A minibinder against dolichol-phosphate mannosyltransferase subunit 1

The binder covers a largely hydrophobic surface of the target, eukaryotic dolichol-phosphate mannosyltransferase subunit 1, made up of an exposed strand edge, the helices on either side and nearby loops. All structures and outcomes here are computed, and none has been measured.

Target sequence: MPPEYTVLLPTFNERENLPICIWLLEKYLRNVNYEVIVIDDASPDGTQEVAERLQKEYGEDKIILKPREGKLGLGTAYIHGLKYARGEFIILMDADLSHHPKFIPEMIELQKKENVGDSVLQQLR

Starting binder, 65 residues: QRANREYRIFIPPLEGLSSPERRRRDRRKVRELERLLERQGFEVEIYETDKGFLLVIRSRDARRQ

The predicted pose of the binder on its target:
Amino acid sequence: MPPEYTVLLPTFNERENLPICIWLLEKYLRNVNYEVIVIDDASPDGTQEVAERLQKEYGEDKIILKPREGKLGLGTAYIHGLKYARGEFIILMDADLSHHPKFIPEMIELQKKENVGDSVLQQLR
Amino acid sequence: QRANREYRIFIPPLEGLSSPERRRRDRRKVRELERLLERQGFEVEIYETDKGFLLVIRSRDARRQ
Repeated sequence: MPPEYTVLLPTFNERENLPICIWLLEKYLRNVNYEVIVIDDASPDGTQEVAERLQKEYGEDKIILKPREGKLGLGTAYIHGLKYARGEFIILMDADLSHHPKFIPEMIELQKKENVGDSVLQQLR
Repeated sequence: QRANREYRIFIPPLEGLSSPERRRRDRRKVRELERLLERQGFEVEIYETDKGFLLVIRSRDARRQ
């Protein structure tokens, strides 16, 4: 069953934060059909090795590692990951814990309510 | 396969209740992302809510219709 949501998660030197972020995502989204795409920009600190360990722990269908050649730029990491996203809805996150996963269920509920009234959102243009 | 897709992108708020400084930083990040997506050929719509940002983007190939 393909995921309904894709979380895009750029990383650079986040070996310590990445497991925490993944654990929090699973805690708050365990009833959501989601995947996480980790886009690592050639971290020298072992972040990719941590990501591979998380794949074994949570499943390779849930945690997907898509490394890059060490390019900088947060926005380009999101665009790179978007190419691999299987979900209908995309969630952009930072691994530094500045965007907490606890808000994601609230946004999902808001999106479901706004689908009923999509024309209201179009009026705000 | 995906040339004509519409993506709905959620950007959650920074941790904690928003402050003027955090809202400015979040808006700046979203504006930078908007410009990058437009350079990649996407049309971008931005909706700011109290739960974060919703971006609706479309490939320009889809706009031909």

The binder's first strand pairs with the target's backbone at Ile90 and Leu92. Its helix lies against the target's Ile79, and its second strand reaches the target's Leu110 and C-terminal tail. Each trial makes its replacements in the binder and is compared with the best design so far, initially the starting one.

After Ile9→Val and Thr49→Val, the binder is predicted to show about the same affinity. On the first strand, valine keeps isoleucine's contacts with the target's Ile90 and Leu92. On the second, Val49 gives up threonine's contact with the target's Leu110 and only grazes its Val120. Neither replacement is kept.

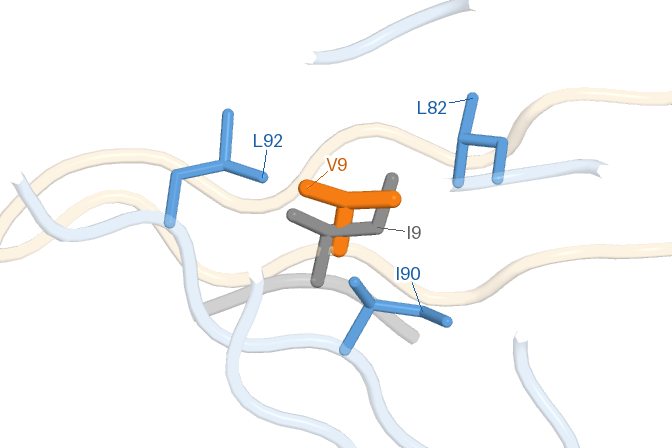
Ile9→Val beside the target's Leu82, Ile90 and Leu92, with the old side chain in gray, the new one in orange and target residues in blue. In every panel, a dashed line is a polar contact in that particular model; the discussion ignores those that don't recur across predictions.

Following Pro13→Ala and Lys51→Val, both in loops, the binder is expected to bind more strongly. Pro13 rested on the target's Phe103, which alanine only brushes. Lys51 formed a salt bridge with the target's Glu106, whereas valine nestles against Phe103, Glu106 and Met107 on that helix. Hydrophobic contact may be worth more here than an exposed charge pair, but the replacements cannot be credited separately. Both are carried forward.

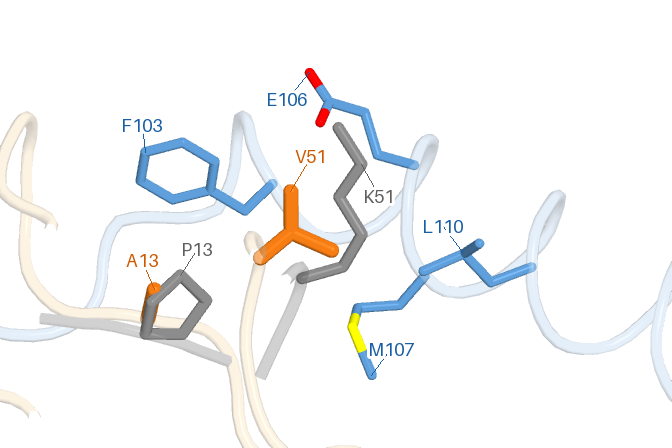
Lys51→Val and Pro13→Ala with the target's Phe103, Glu106, Met107 and Leu110.

With Phe53→Tyr, predicted binding is much like that of the best design so far. Either ring on the third strand only skims the target's Met107 and Leu124, so the added hydroxyl probably has little to act on. Phe53 stays.

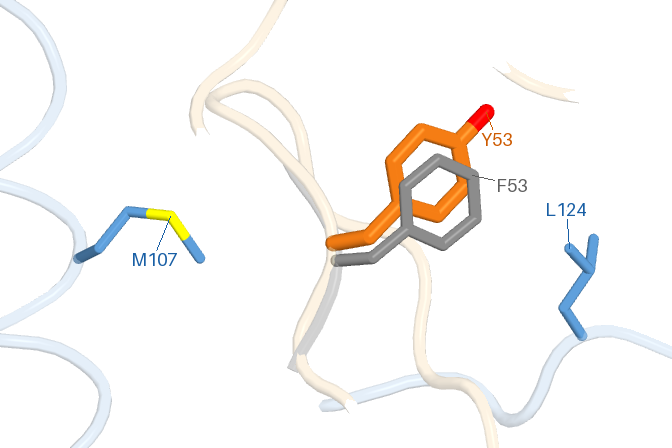
Phe53→Tyr near the target's Met107 and Leu124.

Introduced into the second strand, Phe42→Tyr is a neutral change for modelled binding. Phenylalanine had no persistent contact with the target, and tyrosine just reaches its Leu82, apparently too lightly to matter. It is not kept.

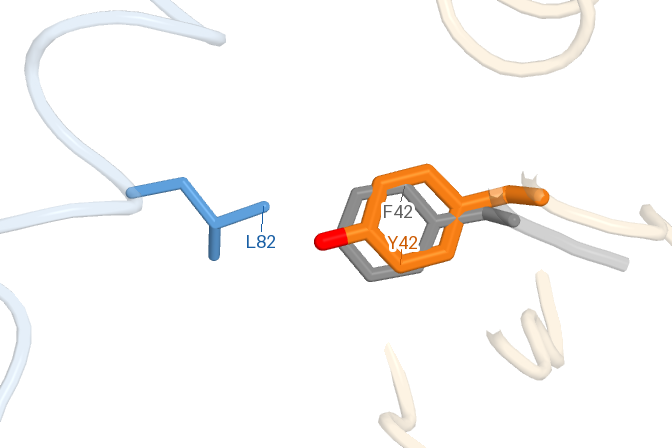
Phe42→Tyr near the target's Leu82.

After Glu48→Lys, computed affinity is on a par with the best design so far. This second-strand residue loses its backbone hydrogen bond to the target's Gln122 and instead brushes Leu124, while the binder's Val51 slips off the target's Phe103. The charge here seems to matter little, and Glu48 stays.

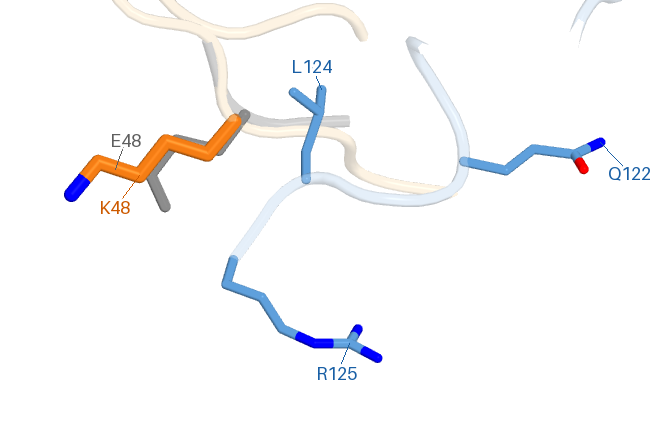
Glu48→Lys with the target's Gln122, Leu124 and Arg125.

Following Phe10→Ala, the binder is predicted to bind about as strongly as before. The first-strand ring lay against the target's Ile91, Met107, Ile108 and Gln111. Alanine touches Phe89 and Met107 and retains the backbone hydrogen bonds to Ile90 and Leu92. That preserved pairing, with a new contact between the binder's Leu54 and the target's Phe89, may explain why losing so large a side chain is tolerated. The replacement is not kept.

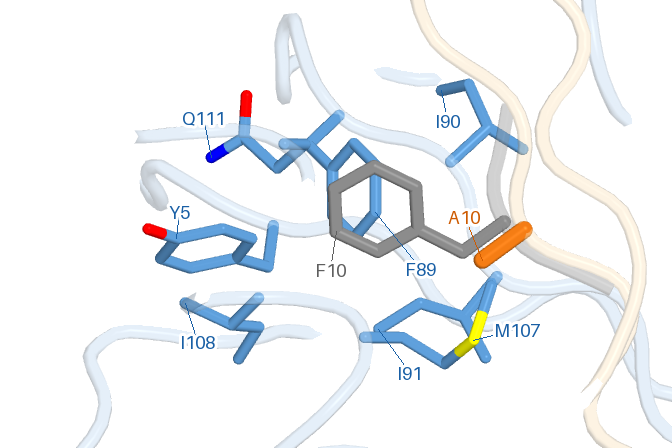
Phe10→Ala among target residues including Phe89, Ile91, Met107, Ile108 and Gln111.

With Glu15→Val and Val30→Ala, the binder is modelled as binding more loosely. Glu15, in the loop after the first strand, made a backbone hydrogen bond to the target's Ser98 and a salt bridge to its Lys102. Valine makes neither. Helix position 30 has no lasting target contact in either form. The lost polar links are a plausible cause, though Ala30 could also affect the binder's fold. Both are dropped.

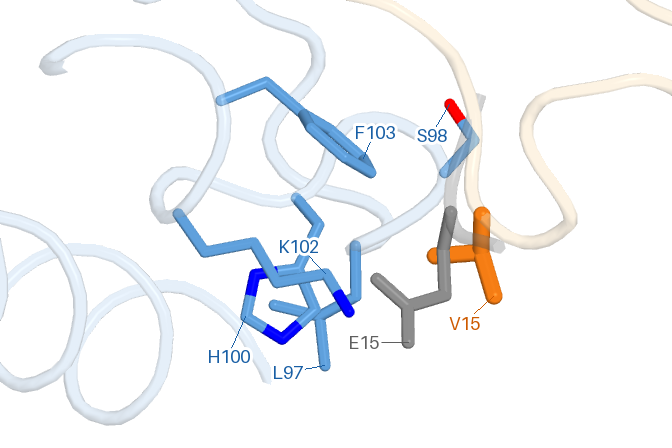
Glu15→Val near the target's Ser98, His100, Lys102 and Phe103.

Introduced into the binder's helix, Leu37→Phe is an improvement for predicted binding. Both side chains lie against the target's Ile79, so no new partner explains the gain. The broader ring may simply cover this hydrophobic spot better. Phe37 joins the best design so far.

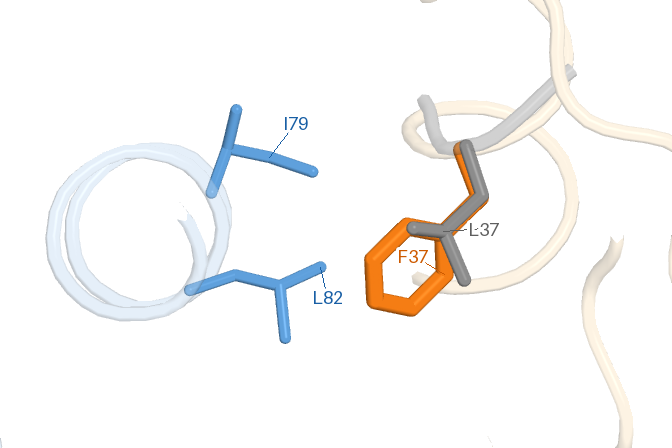
Leu37→Phe beside the target's Ile79 and Leu82.

After Pro12→Trp, the binder shows a predicted loss in affinity. Proline, at the end of the first strand, sat against the target's Ile91 and Met93. Tryptophan leaves Met93 and spreads across Ile91, His99, Phe103, Ile104 and Met107. However, backbone hydrogen bonds from the binder's Glu15 to the target's Ser98 and from its Ile46 to the target's Leu124 disappear, suggesting that the bulk displaces other parts of the binder. Pro12 stays.

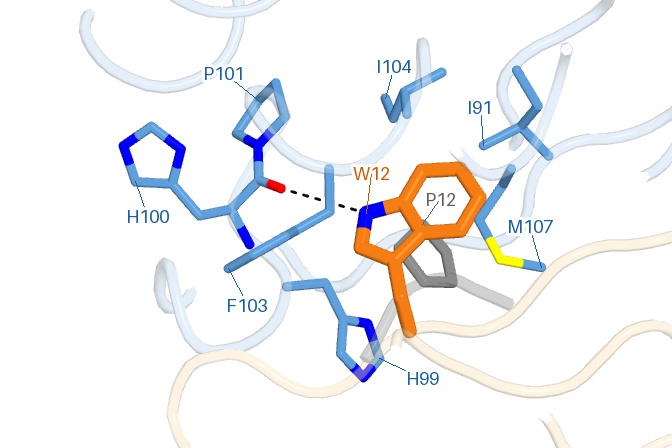
Pro12→Trp among target residues including Ile91, His99, Phe103, Ile104 and Met107.

Following Gly16→Val, the binder is expected to bind more weakly. Valine presses against the target's Phe103, which glycine only grazed, but the neighbouring Glu15 loses its backbone bond to the target's Ser98. The loop may need a conformation that a branched residue adopts poorly. Gly16 stays.

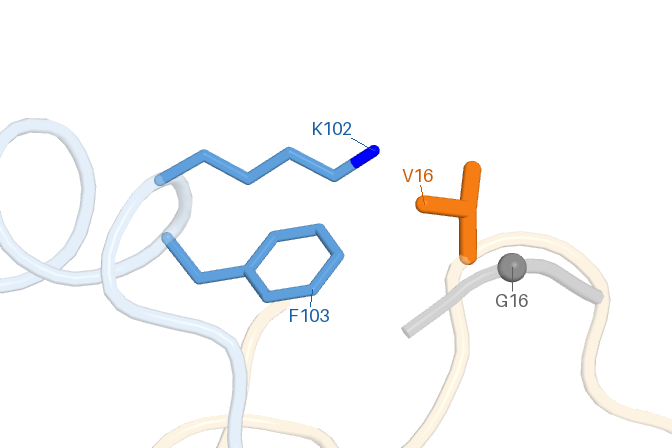
Gly16→Val beside the target's Lys102 and Phe103.

With Tyr7→Met, computed binding is looser. Tyrosine, early in the first strand, contacted the target's Leu82 and Ile90, while methionine keeps only Leu82. The binder's Pro12 also loses a backbone hydrogen bond to the target's His99. A flexible chain may seat the strand less well, and the replacement is discarded.

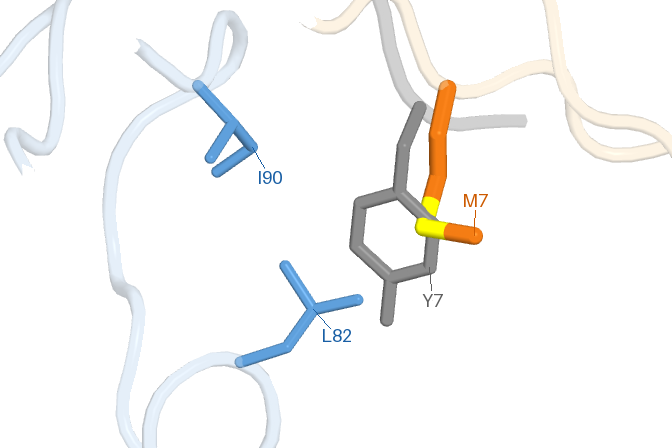
Tyr7→Met with the target's Leu82 and Ile90.

Introduced into the loop after the first strand, Leu14→Phe is neutral for predicted binding. Both residues lie against the target's Ser98 and His99, and this polar loop seems to offer the larger ring nothing extra. Leu14 stays.

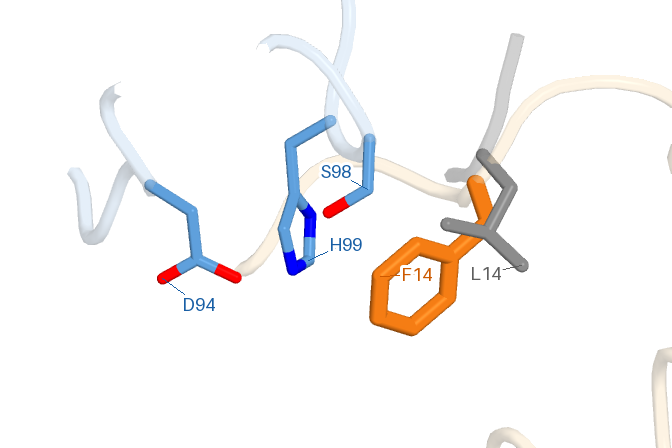
Leu14→Phe near the target's Asp94, Ser98 and His99.

After Tyr7→Ile and Arg8→Val, modelled affinity is about level with the best design so far. Isoleucine meets the target's Leu82 and Ile90 only lightly, while valine retains arginine's contact with Phe89 and backbone bond to Ile90. Both new residues favor strand conformations, which may offset the smaller contact, as may a new backbone bond from the binder's Ala13 to the target's His100. Neither is kept.

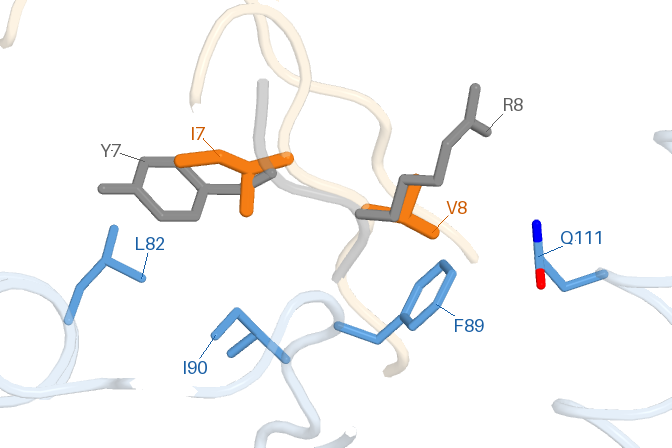
Arg8→Val and Tyr7→Ile with the target's Leu82, Phe89, Ile90 and Gln111.

Following Tyr7→Phe, the binder is predicted to bind about as strongly as before. The ring stays on the target's Leu82 and leaves Ile90. The hydroxyl thus appears dispensable, and losing Ile90 cannot by itself explain the methionine result. Tyr7 stays.

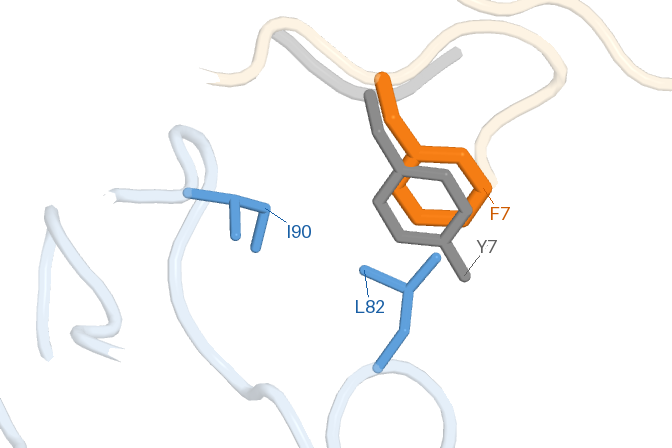
Tyr7→Phe with the target's Leu82 and Ile90.

With Arg5→Leu and Tyr7→Trp, the binder is expected to bind more loosely. Loop residue 5 loses a faint contact with the target's Ala85, while tryptophan keeps tyrosine's partners, Leu82 and Ile90. The backbone bond from the binder's Glu15 to the target's Ser98 is again missing. The local contacts do not reveal which replacement is responsible, and both are dropped.

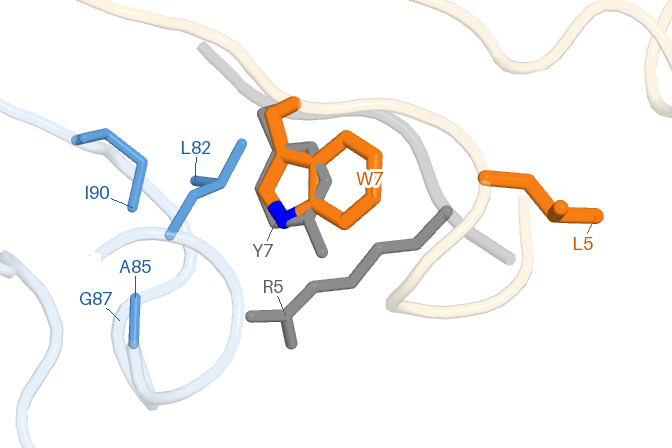
Tyr7→Trp and Arg5→Leu with the target's Leu82, Ala85, Gly87 and Ile90.

Introduced together, Arg8→Ala and Phe37→Met are a large setback for predicted binding. Alanine preserves the contact with the target's Phe89 and the backbone bond to Ile90, and methionine reaches the target's Leu82 as well as Ile79. Farther away, the binder's Pro12 loses its bond to the target's His99, and its Ile46 parts from the target's Leu124. Alanine's weaker strand preference or the loss of the ring could unsettle the fit, but neither is isolated. Both are discarded.

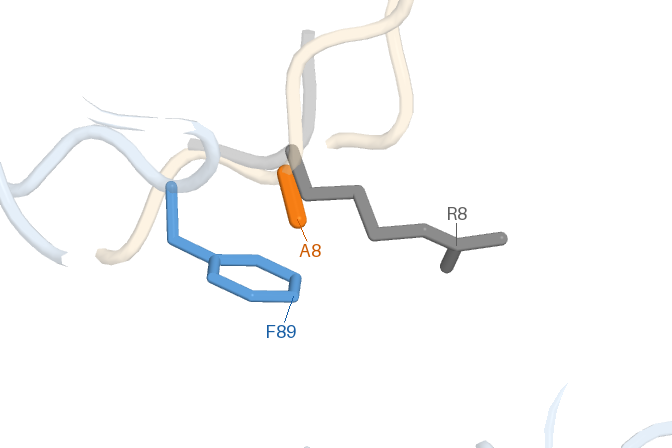
Arg8→Ala beside the target's Phe89.

After Leu54→Phe, the binder shows a predicted gain in affinity. From the third strand, leucine only brushed the target's Met107 and Leu121. Phenylalanine settles against both, along with Leu110 and Gln111, probably filling space between the target's helix and tail. The binder's Arg8 also gains a salt bridge to the target's Glu88. Phe54 is kept.

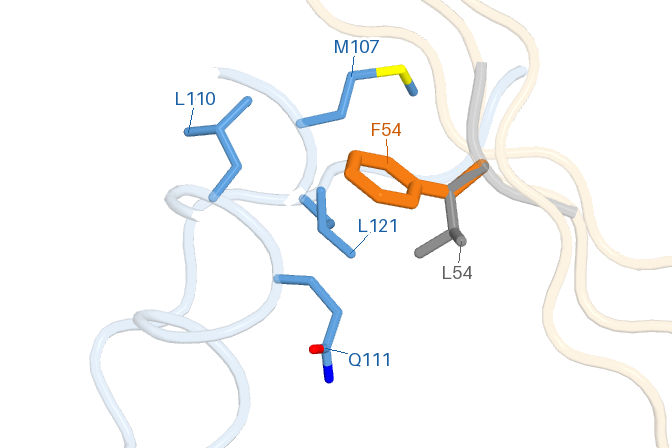
Leu54→Phe with the target's Met107, Leu110, Gln111 and Leu121.

The best design overall carries Pro13→Ala, Leu37→Phe, Lys51→Val and Leu54→Phe. Its interface is modelled with confidence, and it is predicted to bind far better than the starting design.

Final binder: QRANREYRIFIPALEGLSSPERRRRDRRKVRELERLFERQGFEVEIYETDVGFFLVIRSRDARRQ

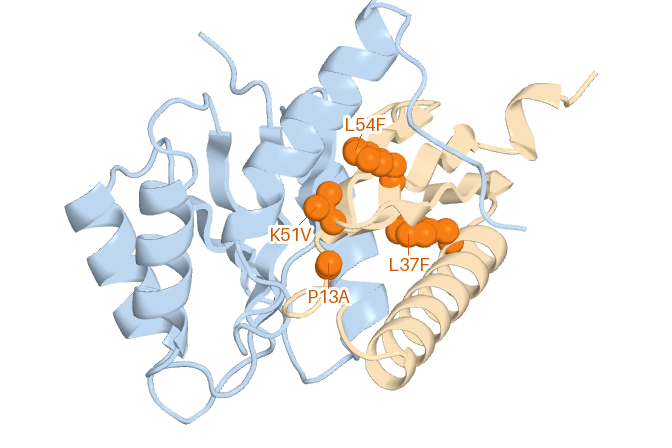
The final complex, with the target in pale blue, the binder in pale orange and the side chains that differ from the start as orange spheres.

The predictions favor a binder whose first strand pairs, through positions 8 and 10, with the target's Ile90 and Leu92, with hydrophobic side chains on either flank. On one side, Phe37 covers the target's Ile79, and tyrosine or phenylalanine at position 7 meets its Leu82. On the other, Phe54 fills in beside the target's Met107, Leu110 and Leu121, and Val51, tested only alongside Ala13, lies against its Phe103 and Met107. Side-chain size appears less critical at binder positions 10 and 14, and a hydroxyl adds little at 42 or 53.

The predictions also favor keeping compact Pro12, Glu15 and Gly16, which hold the binder against the target's loop around Ser98 and His99. They argue against tryptophan at 12, valine at 16, methionine at 7 and, most strongly, the pairing of Ala8 with Met37. Added bulk tends to look useful where it covers hydrophobic surface and leaves the backbone hydrogen bonds in place.